# Side-chain swaps in a nanobody against a peptidase C39-like domain

The surface this nanobody covers includes a helix, neighbouring strands and nearby loops of a peptidase C39-like domain-containing protein from Eubacteriales. All structures and reported effects are computed, and none is measured.

Target: MTGNSTFEYYNANRDGKNVGDCTVRAISVALDQDWDTTYWGLCWEGYLAADMPSGNPVWGKYLRRKGWRRYLPEYEDMTVQEFAHEHPYGVYLLALDTHIVCVFDGRIVDTWNSGGKTVLYYWMED

Starting nanobody: QVQLVESGGGLVQSGDSLRLSCTASGRLSDAYYVGWYRQAPGKRRELVADIIGEDDIFYADSVKGRFTISRDNTKDTVYLQMNSLKPEDTAVYYCNAEKSYSNGQYWGKGTQVTVSS

Co-folded model of the target and the binder:
């Protein structure tokens, strides 16, 4: 029982650092843009909202501005690993209790495997 | 904890209007996100309309131009004005909110809207 066949380690941080930048990393993967572009985009959105750049309202508005839409997972208590298995194609940004992660063509792309965590809602491009 | 209670549903004819209300047991002004979702029989719960912050409003394509979401923080209430109702709008409508300082989402019990031809 591995449970990890869908996990792909990738650190999108500009300098490969292990810091609290999960929102910037996940969105950079999802939008296929460099970390700097995402960082400044979220900072600008945060400035306009007078809120922390990594806060749910800020990164949510950033995605909405880019044409992404918010959805509910297919069933209650769906895990990130179950989501990835059921979505082998497409790009998704999953909101977890204290984390955001990109599922890219069925792969959990991140610096640690959140496969066991519950998906609260997700974003995808409309 | 915030509790949400929906009201205003009912049975109406095609072309009629309804106004749904969702009243919070706590301060709704603390919620950065409020939304209306609906679930028709045999279908998944889907987003109808939401508000992020004060003025970032989204409507599903199926309801654009017919439905209007608003919030009145002085009454801790979210509204959904539904005009030109169609049989395909038949569903249970659920209110949803997220607070900036708490985790998770808050959901109401739902209110039934049935539109007959």
């Amino acid at each position: 029982m591995t449970g990890n066949s869908t996990f792909e380690y990738y650190n999108a941080n500009r300098d490969g650092k292990n810091v609290g930048d999960c929102t910037v990393r996940a969105i950079s993967v999802a939008l296929d843009q460099d970390w700097d572009t995402t960082y400044w985009g979220l900072c600008w959105e945060g400035y306009l909202a007078a809120d922390m750049p990594s806060g749910n309202p800020v990164w949510g508005k950033y995605l909405r501005r880019k044409g992404w839409r918010r959805y509910l997972p297919e069933y209650e208590d769906m895990t990130v690993q179950e989501f990835a298995h059921e979505h082998p194609y497409g790009v998704y940004l999953l909101a977890l209790d204290t984390h955001i992660v990109c599922v890219f063509d069925g792969r959990i792309v991140d610096t640690w495997n959140s496969g066991g965590k519950t998906v609260l809602y997700y974003w995808m491009e409309d | 904890q915030v509790q949400l209670v929906e009201s205003g549903g009912g049975l109406v004819q095609s072309g009629d209007s309804l106004r749904l209300s969702c009243t919070a047991s706590g301060r709704l002004s603390d919620a950065y996100y409020v939304g209306w979702y609906r679930q028709a029989p045999g279908k998944r719960r889907e987003l109808v309309a939401d508000i992020i912050g004060e003025d970032d409003i989204f409507y599903a394509d199926s309801v654009k131009g017919r439905f209007t979401i608003s919030r009145d923080n002085t009454k801790d209430t979210v509204y959904l004005q539904m005009n030109s109702l169609k049989p395909e709008d038949t569903a249970v409508y659920y209110c949803n909110a997220e607070k900036s300082y708490s985790n998770g989402q808050y959901w109401g019990k739902g209110t039934q809207v049935t539109v007959s031809s």

Numbering is sequential along each chain, with no antibody scheme. At the outset, CDR2 lies against target Lys61 and Arg64, CDR3 reaches target Arg70 and Asp97, and the framework covers target Leu72. Each candidate is compared with the parent sequence, meaning the best design so far, and its swaps are dropped unless it takes over that role.

## CDR2 and the target helix

The first candidate is p.Tyr33Phe/p.Asp50Leu/p.Ile57Thr/p.Asn103Leu. Binder Tyr33 rests on target Arg70, Asp50 pairs with target Arg64, Ile57 grazes that same arginine, and Asn103 meets target Asp97. Here is the call: predicted binding is sharply down. No reliable pose emerges, so blame is hard to place, though stripping polar groups beside charged partners is a plausible cost.

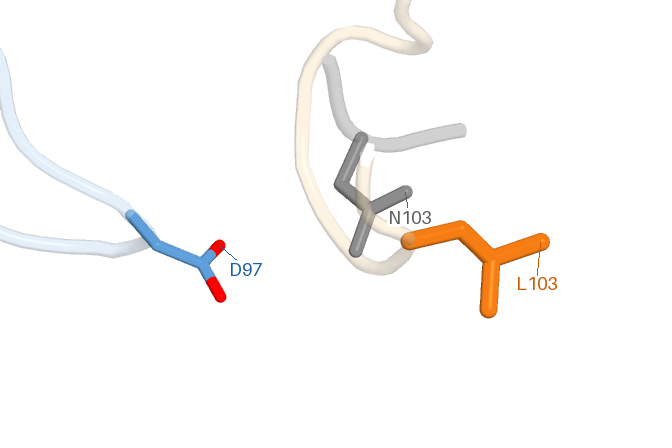
The p.Asn103Leu swap near target Asp97, with the old side chain gray, the new one orange and target residues blue. Only one of the repeated predictions is pictured each time, with dashes for its possible hydrogen bonds; only those that persist from model to model count as bonds in the text.

In p.Ile52Asp/p.Asp56Met, the outgoing isoleucine lies on target Pro57, Lys61 and Arg64, while the aspartate touches Lys61 and forms a salt bridge with Arg64. Assuming the binder acquires both, the complex is predicted to be much less stable. Its geometry is uncertain, but giving up a hydrophobic contact and a charge pair together could explain the drop.

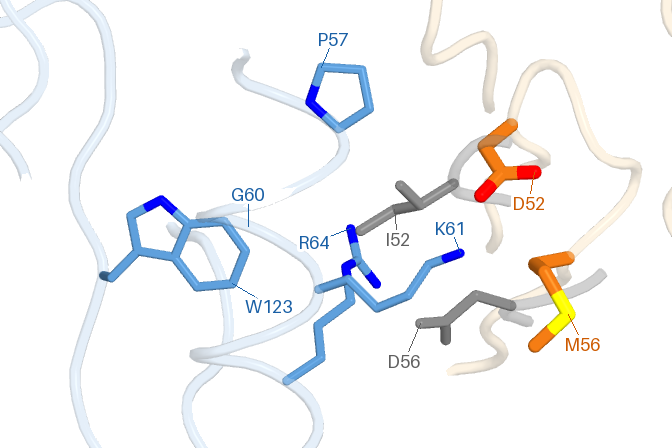
The p.Ile52Asp/p.Asp56Met swaps near target Pro57, Lys61 and Arg64.

Next, p.Ile52Tyr replaces that same isoleucine. Taken alone, this variant is expected to bind more tightly, and it becomes the parent sequence. The tyrosine keeps the old partners, adds target Gly60 and Trp123, and hydrogen bonds to the backbone of target Asn56. A broad ring probably covers the helix better.

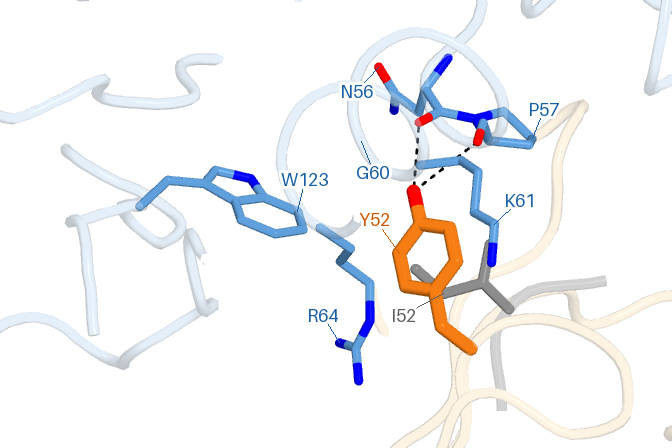
The p.Ile52Tyr swap with target Asn56, Pro57, Lys61, Arg64 and Trp123.

## CDR3 and the target strands

Now take p.Gly53Asp/p.Glu98Gln/p.Gly104Arg/p.Gln105Leu. Neither glycine has a steady partner. Binder Glu98 engages target Asn56, Arg70 and Tyr121, and Gln105 skims target Arg70, Leu120 and Tyr121. The call is that predicted binding is sharply up, and all four swaps carry forward.

Binder Gln98 hydrogen bonds to target Arg70 and Tyr121, Leu105 leans on that tyrosine, and Arg104 pairs with target Asp97, while Asp53 finds no partner. The CDR3 backbone also gains hydrogen bonds to target Asn56. A better seated loop seems to outweigh losses in CDR2, but no single swap can take the credit.

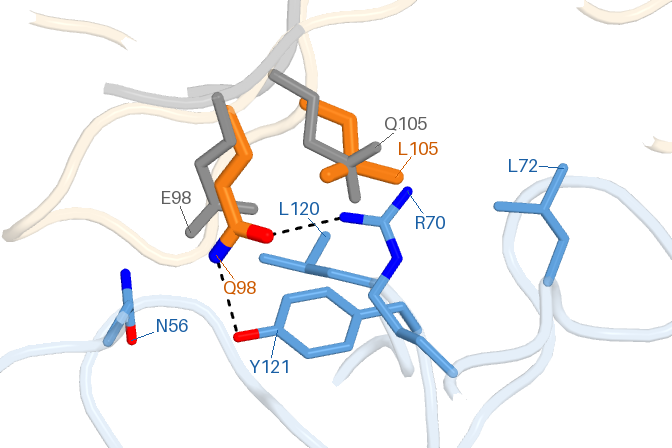
The p.Glu98Gln/p.Gln105Leu swaps with target Asn56, Arg70 and Tyr121.

## Where CDR2 and CDR3 meet the helix and its flanks

For p.Tyr52Thr/p.Phe58Leu, the outgoing rings now lie on target Arg64 and Arg69 respectively. With both swaps, the modelled complex is less stable. Binder Leu58 still reaches Arg69, but Thr52 loses touch with the target, and Asp56 loses its salt bridge. Threonine may simply be too short.

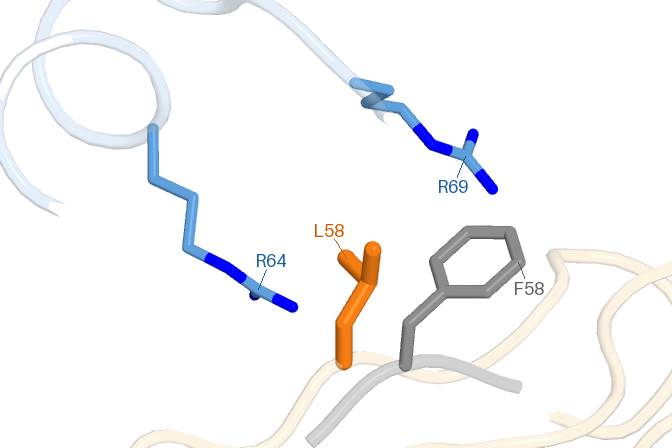
The p.Phe58Leu swap with target Arg64 and Arg69.

The p.Tyr52Asp/p.Ser100Lys candidate removes the ring on target Arg64 and a serine that touches target Pro57 and hydrogen bonds through its backbone to target Asn56. By the prediction, it may well bind less tightly than the parent sequence. Binder Asp52 only brushes Arg64 despite the opposite charge, and Lys100 keeps just the proline contact. Either loss could matter.

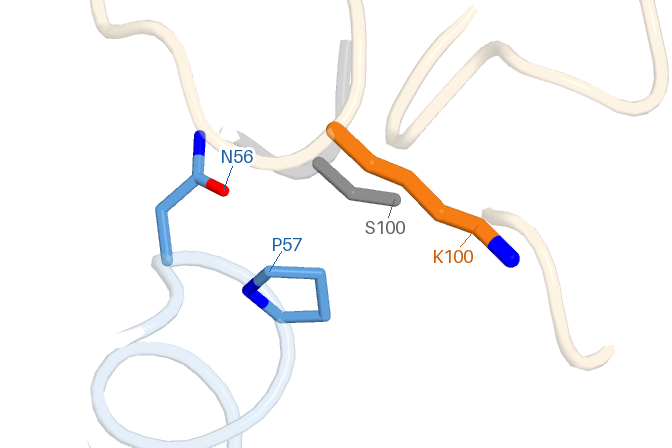
The p.Ser100Lys swap with target Asn56 and Pro57.

In p.Phe58Ile/p.Ser100Lys, the same serine goes along with the phenylalanine on target Arg69. Here the call is that computed binding is up, making this the parent sequence. Binder Ile58 stays on Arg69, and Lys100 keeps Pro57 and a backbone hydrogen bond to Asn56. Binder Asp50 now pairs with target Arg70, and the framework gains contacts with target Leu72 as CDR1 lets go. That suggests a favorable shift in seating.

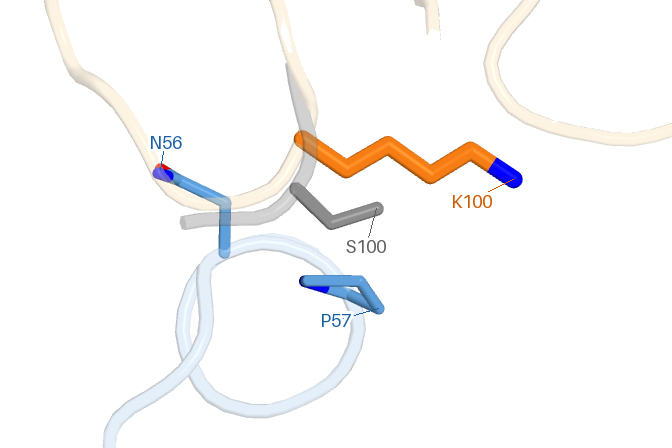
The p.Ser100Lys swap beside target Asn56 and Pro57.

The p.Tyr52Leu/p.Gln98Glu pair alters the ring on target Arg64 and the amide bonded to target Arg70 and Tyr121. If the binder acquires both, the complex is expected to be far less stable. Binder Leu52 merely grazes target Lys61. Glu98 forms a salt bridge with Arg70, but binder Tyr37 and Asp50 lose their bonds to it. The acids may compete for one arginine, although the missing ring could equally be responsible.

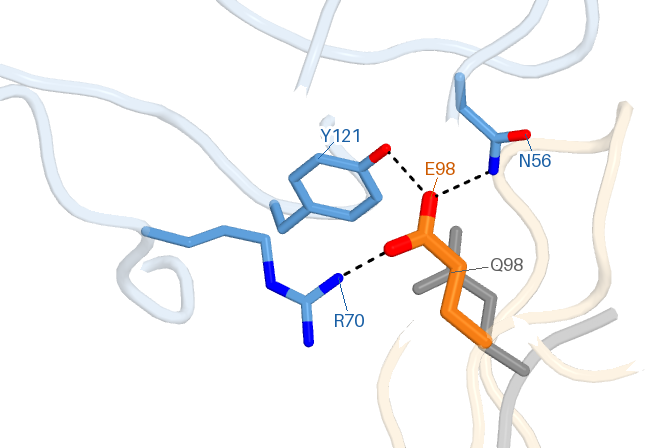
The p.Gln98Glu swap with target Asn56, Arg70 and Tyr121.

With p.Asp56Glu, the acid paired with target Arg64 grows by a methylene. On its own, this variant is predicted to bind less tightly. The glutamate bridges to both target Lys61 and Arg64, yet binder Tyr37 and Asp50 release target Arg70, and Ile58 leaves target Arg69. The extra reach probably comes at the price of seating elsewhere.

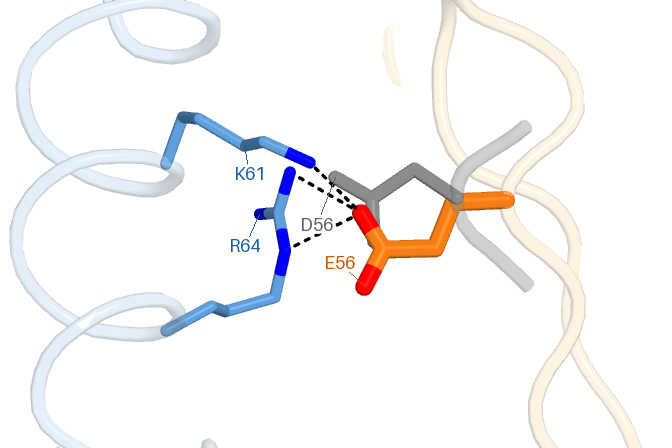
The p.Asp56Glu swap with target Lys61 and Arg64.

Consider p.Asp56Lys/p.Ile58Leu/p.Tyr101Lys/p.Leu105Ile. The old residues meet, in order, target Arg64, Arg69, the Asp51/Gly55/Pro57 patch and Tyr121. The computed call is a steep fall in binding, with no dependable pose. Placing lysine opposite Arg64 invites repulsion, and removing the binder's Tyr101 ring may add to the cost.

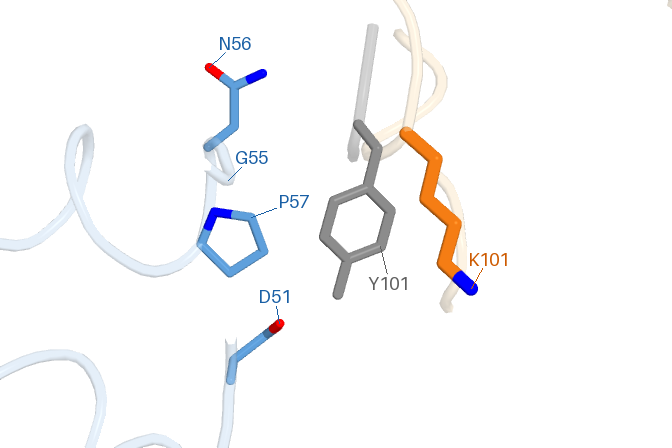
The p.Tyr101Lys swap, laid onto the earlier design's pose, with target Asp51, Gly55 and Pro57.

In p.Ser102Pro/p.Arg104Met, the serine's backbone bonds to target Asn56 and the arginine pairs with target Asp97. Given both swaps, the complex is predicted to be much less stable, and its arrangement is unresolved. Proline lacks a backbone NH and restricts loop shape, making it a reasonable but unproven suspect.

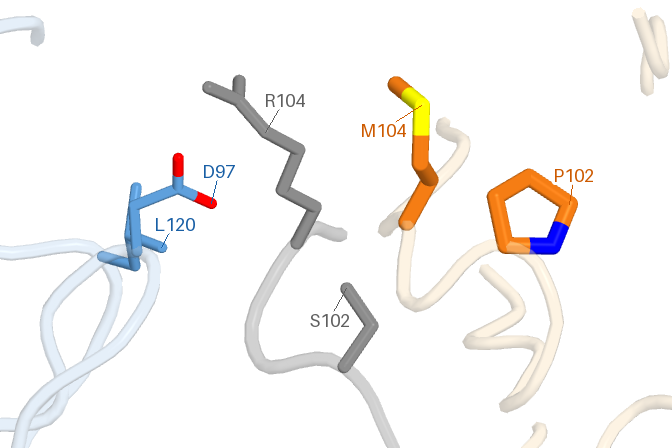
The p.Ser102Pro/p.Arg104Met swaps, laid onto the earlier design's pose, near target Asp97 and Leu120.

The p.Ile58Phe swap returns a ring to the spot where isoleucine touches target Arg69. By itself, it is expected to weaken binding. Phenylalanine still reaches Arg69, but binder Tyr37 and Asp50 let go of target Arg70, and Arg44 loses its bond to the backbone of target Leu72. This isolates a benefit of isoleucine, perhaps because its compact shape lets the framework settle.

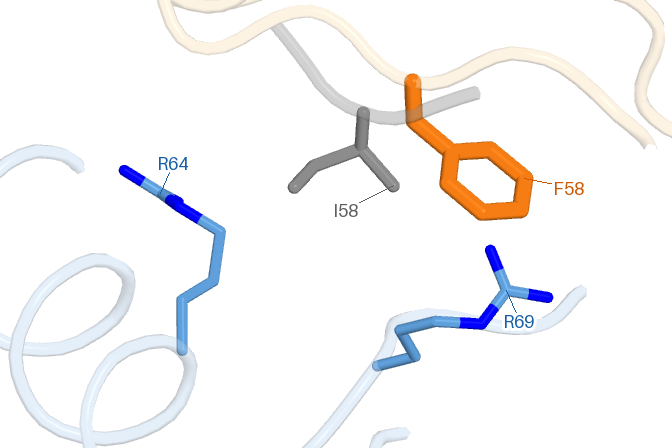
The p.Ile58Phe swap with target Arg64 and Arg69.

## The CDR3 tip and the patch around target Tyr121

Next comes p.Asn103Arg/p.Arg104His. Binder Asn103 hydrogen bonds to target Asn56, Tyr121 and the Leu96 backbone while touching Ala95, and Arg104 pairs with target Asp97. The call: modelled binding is far down. The new arginine lies on target Ala95, Ile100 and Tyr121 without those hydrogen bonds, and the histidine has no steady partner. Losing the amide's network is a likely contributor.

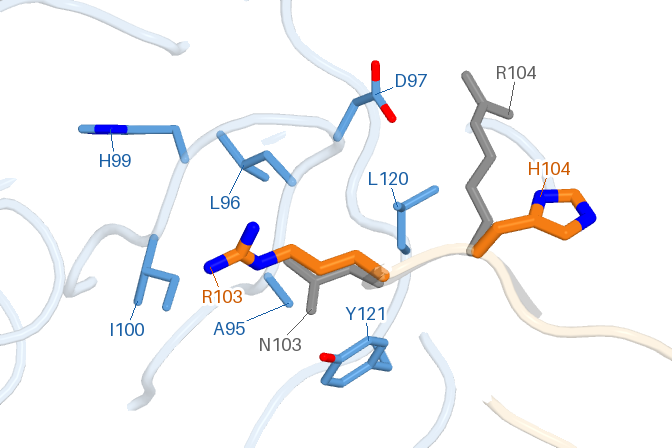
The p.Asn103Arg/p.Arg104His swaps with target Ala95, Asp97, Ile100 and Tyr121.

The p.Ala31Leu/p.Val34Gly/p.Ile58Glu/p.Asn103Leu candidate changes two CDR1 residues with no steady target contact, the isoleucine on target Arg69, and that same asparagine. With all four, the predicted complex is less stable. Binder Glu58 pairs with target Arg64 and Arg69, Leu103 nestles against target Ala95, Thr98, His99 and Ile100, and the new CDR1 residues stay unengaged. These gains apparently fail to repay the lost hydrogen bonds and framework contacts, though Gly34 might also loosen the fold.

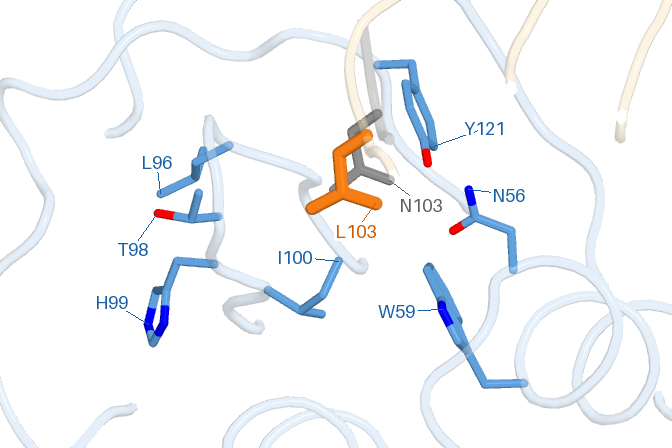
The p.Asn103Leu swap with target Asn56, His99, Ile100 and Tyr121.

With p.Arg104Lys, the residue paired with target Asp97 changes shape but keeps its charge. Taken alone, this variant is expected to bind about as tightly as the parent sequence, which stays in place. Lysine only skims target Leu120 and forms no salt bridge, so that particular pairing appears dispensable.

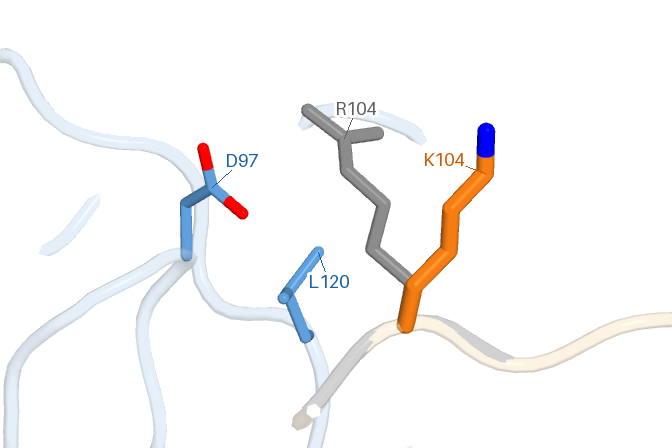
The p.Arg104Lys swap with target Asp97 and Leu120.

The p.Asn103Tyr swap replaces only the amide bonded to target Asn56, Leu96 and Tyr121. Here the call is that predicted binding is sharply down. The ring touches target Trp59, Ala95, Thr98, His99, Ile100 and Tyr121, but the hydrogen bonds vanish and CDR2 loses packing. Together with the arginine and leucine candidates, this suggests that a small polar fit matters more here than bulk.

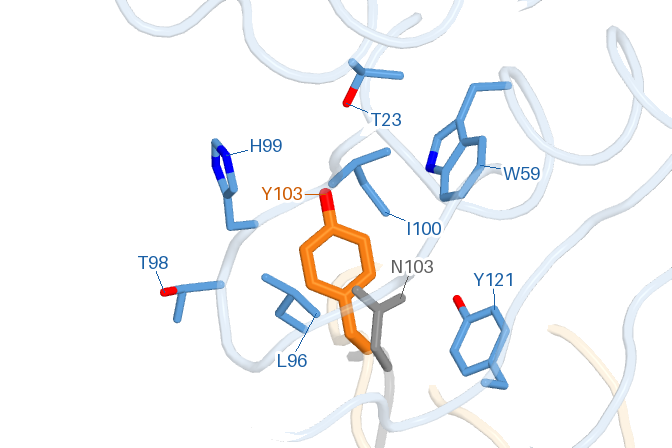
The p.Asn103Tyr swap with target Trp59, His99, Ile100 and Tyr121.

## Around target Arg70

In p.Tyr52Asp/p.Gln98Glu/p.Lys99Gly/p.Leu105Gln, binder Tyr52 starts on target Arg64, Gln98 bonds to target Arg70 and Tyr121, Lys99 has no steady partner, and Leu105 lies on Tyr121. Should the binder acquire them all, the complex is expected to be far less stable. No trustworthy pose results. Lost packing and a more flexible CDR3 are possible causes, but they cannot be separated.

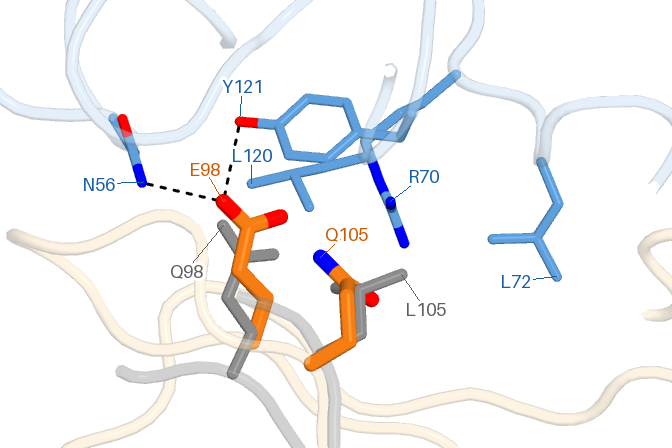
The p.Gln98Glu/p.Leu105Gln swaps near target Asn56, Arg70 and Tyr121.

For p.Tyr33Thr/p.Asp50Gly, the tyrosine grazes target Asn56 and Pro57, and the aspartate pairs with target Arg70. The prediction has this variant binding much less tightly than the parent sequence. Binder Thr33 touches target Leu72, Gly50 has no partner, and Tyr52, Asp56 and Ile58 all lose their packing. The missing acid may leave CDR2 unanchored, although neither swap is tested alone.

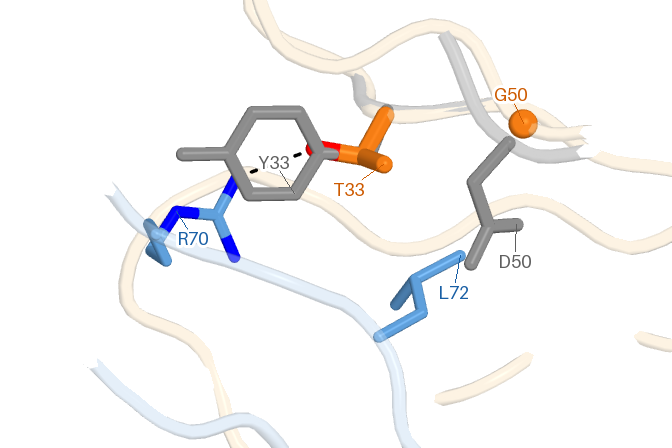
The p.Tyr33Thr/p.Asp50Gly swaps, with the old binder laid onto the new pose, near target Arg70 and Leu72.

## What this surface wants

The best design carries p.Ile52Tyr/p.Gly53Asp/p.Phe58Ile/p.Glu98Gln/p.Ser100Lys/p.Gly104Arg/p.Gln105Leu. It has a confidently modelled interface and is predicted to bind far better than the starting nanobody.

Final nanobody: QVQLVESGGGLVQSGDSLRLSCTASGRLSDAYYVGWYRQAPGKRRELVADIYDEDDIIYADSVKGRFTISRDNTKDTVYLQMNSLKPEDTAVYYCNAQKKYSNRLYWGKGTQVTVSS

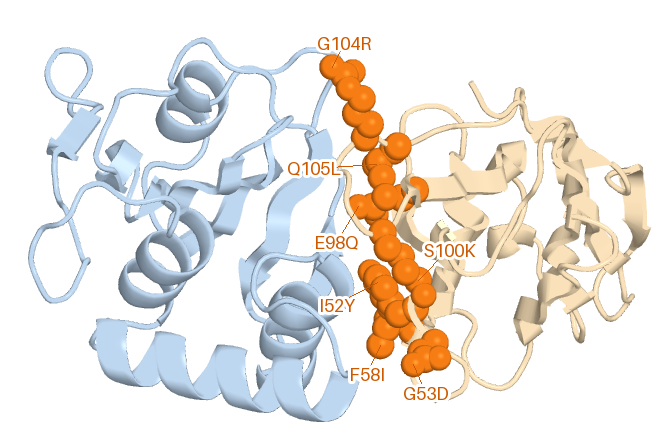
The whole final complex, with the target pale blue, the binder pale orange and side chains that differ from the start as orange spheres.

Along the target's arginines, the predictions favor a tyrosine at binder position 52 and a short acid at 56 against Arg64, with compact Ile58 against Arg69. Target Arg70 is met by binder Tyr37, Asp50 and neutral Gln98, while the framework covers target Leu72.

In CDR3, they favor the small amide of Asn103, backbone hydrogen bonds to target Asn56, Tyr101 over target Pro57, and Leu105 against target Tyr121. Position 104 takes arginine or lysine. Support is firmest at 52, 56, 58, 103 and 104, where single swaps are available for comparison.

The predictions argue against bulk at binder position 103, a longer acid at 56 and phenylalanine at 58. More tentatively, they disfavor smaller residues at 52, proline at 102 and removal of Asp50. Above all, they discourage adding a local contact at the cost of the hydrogen bonds and overall seating around target Arg70 and Tyr121.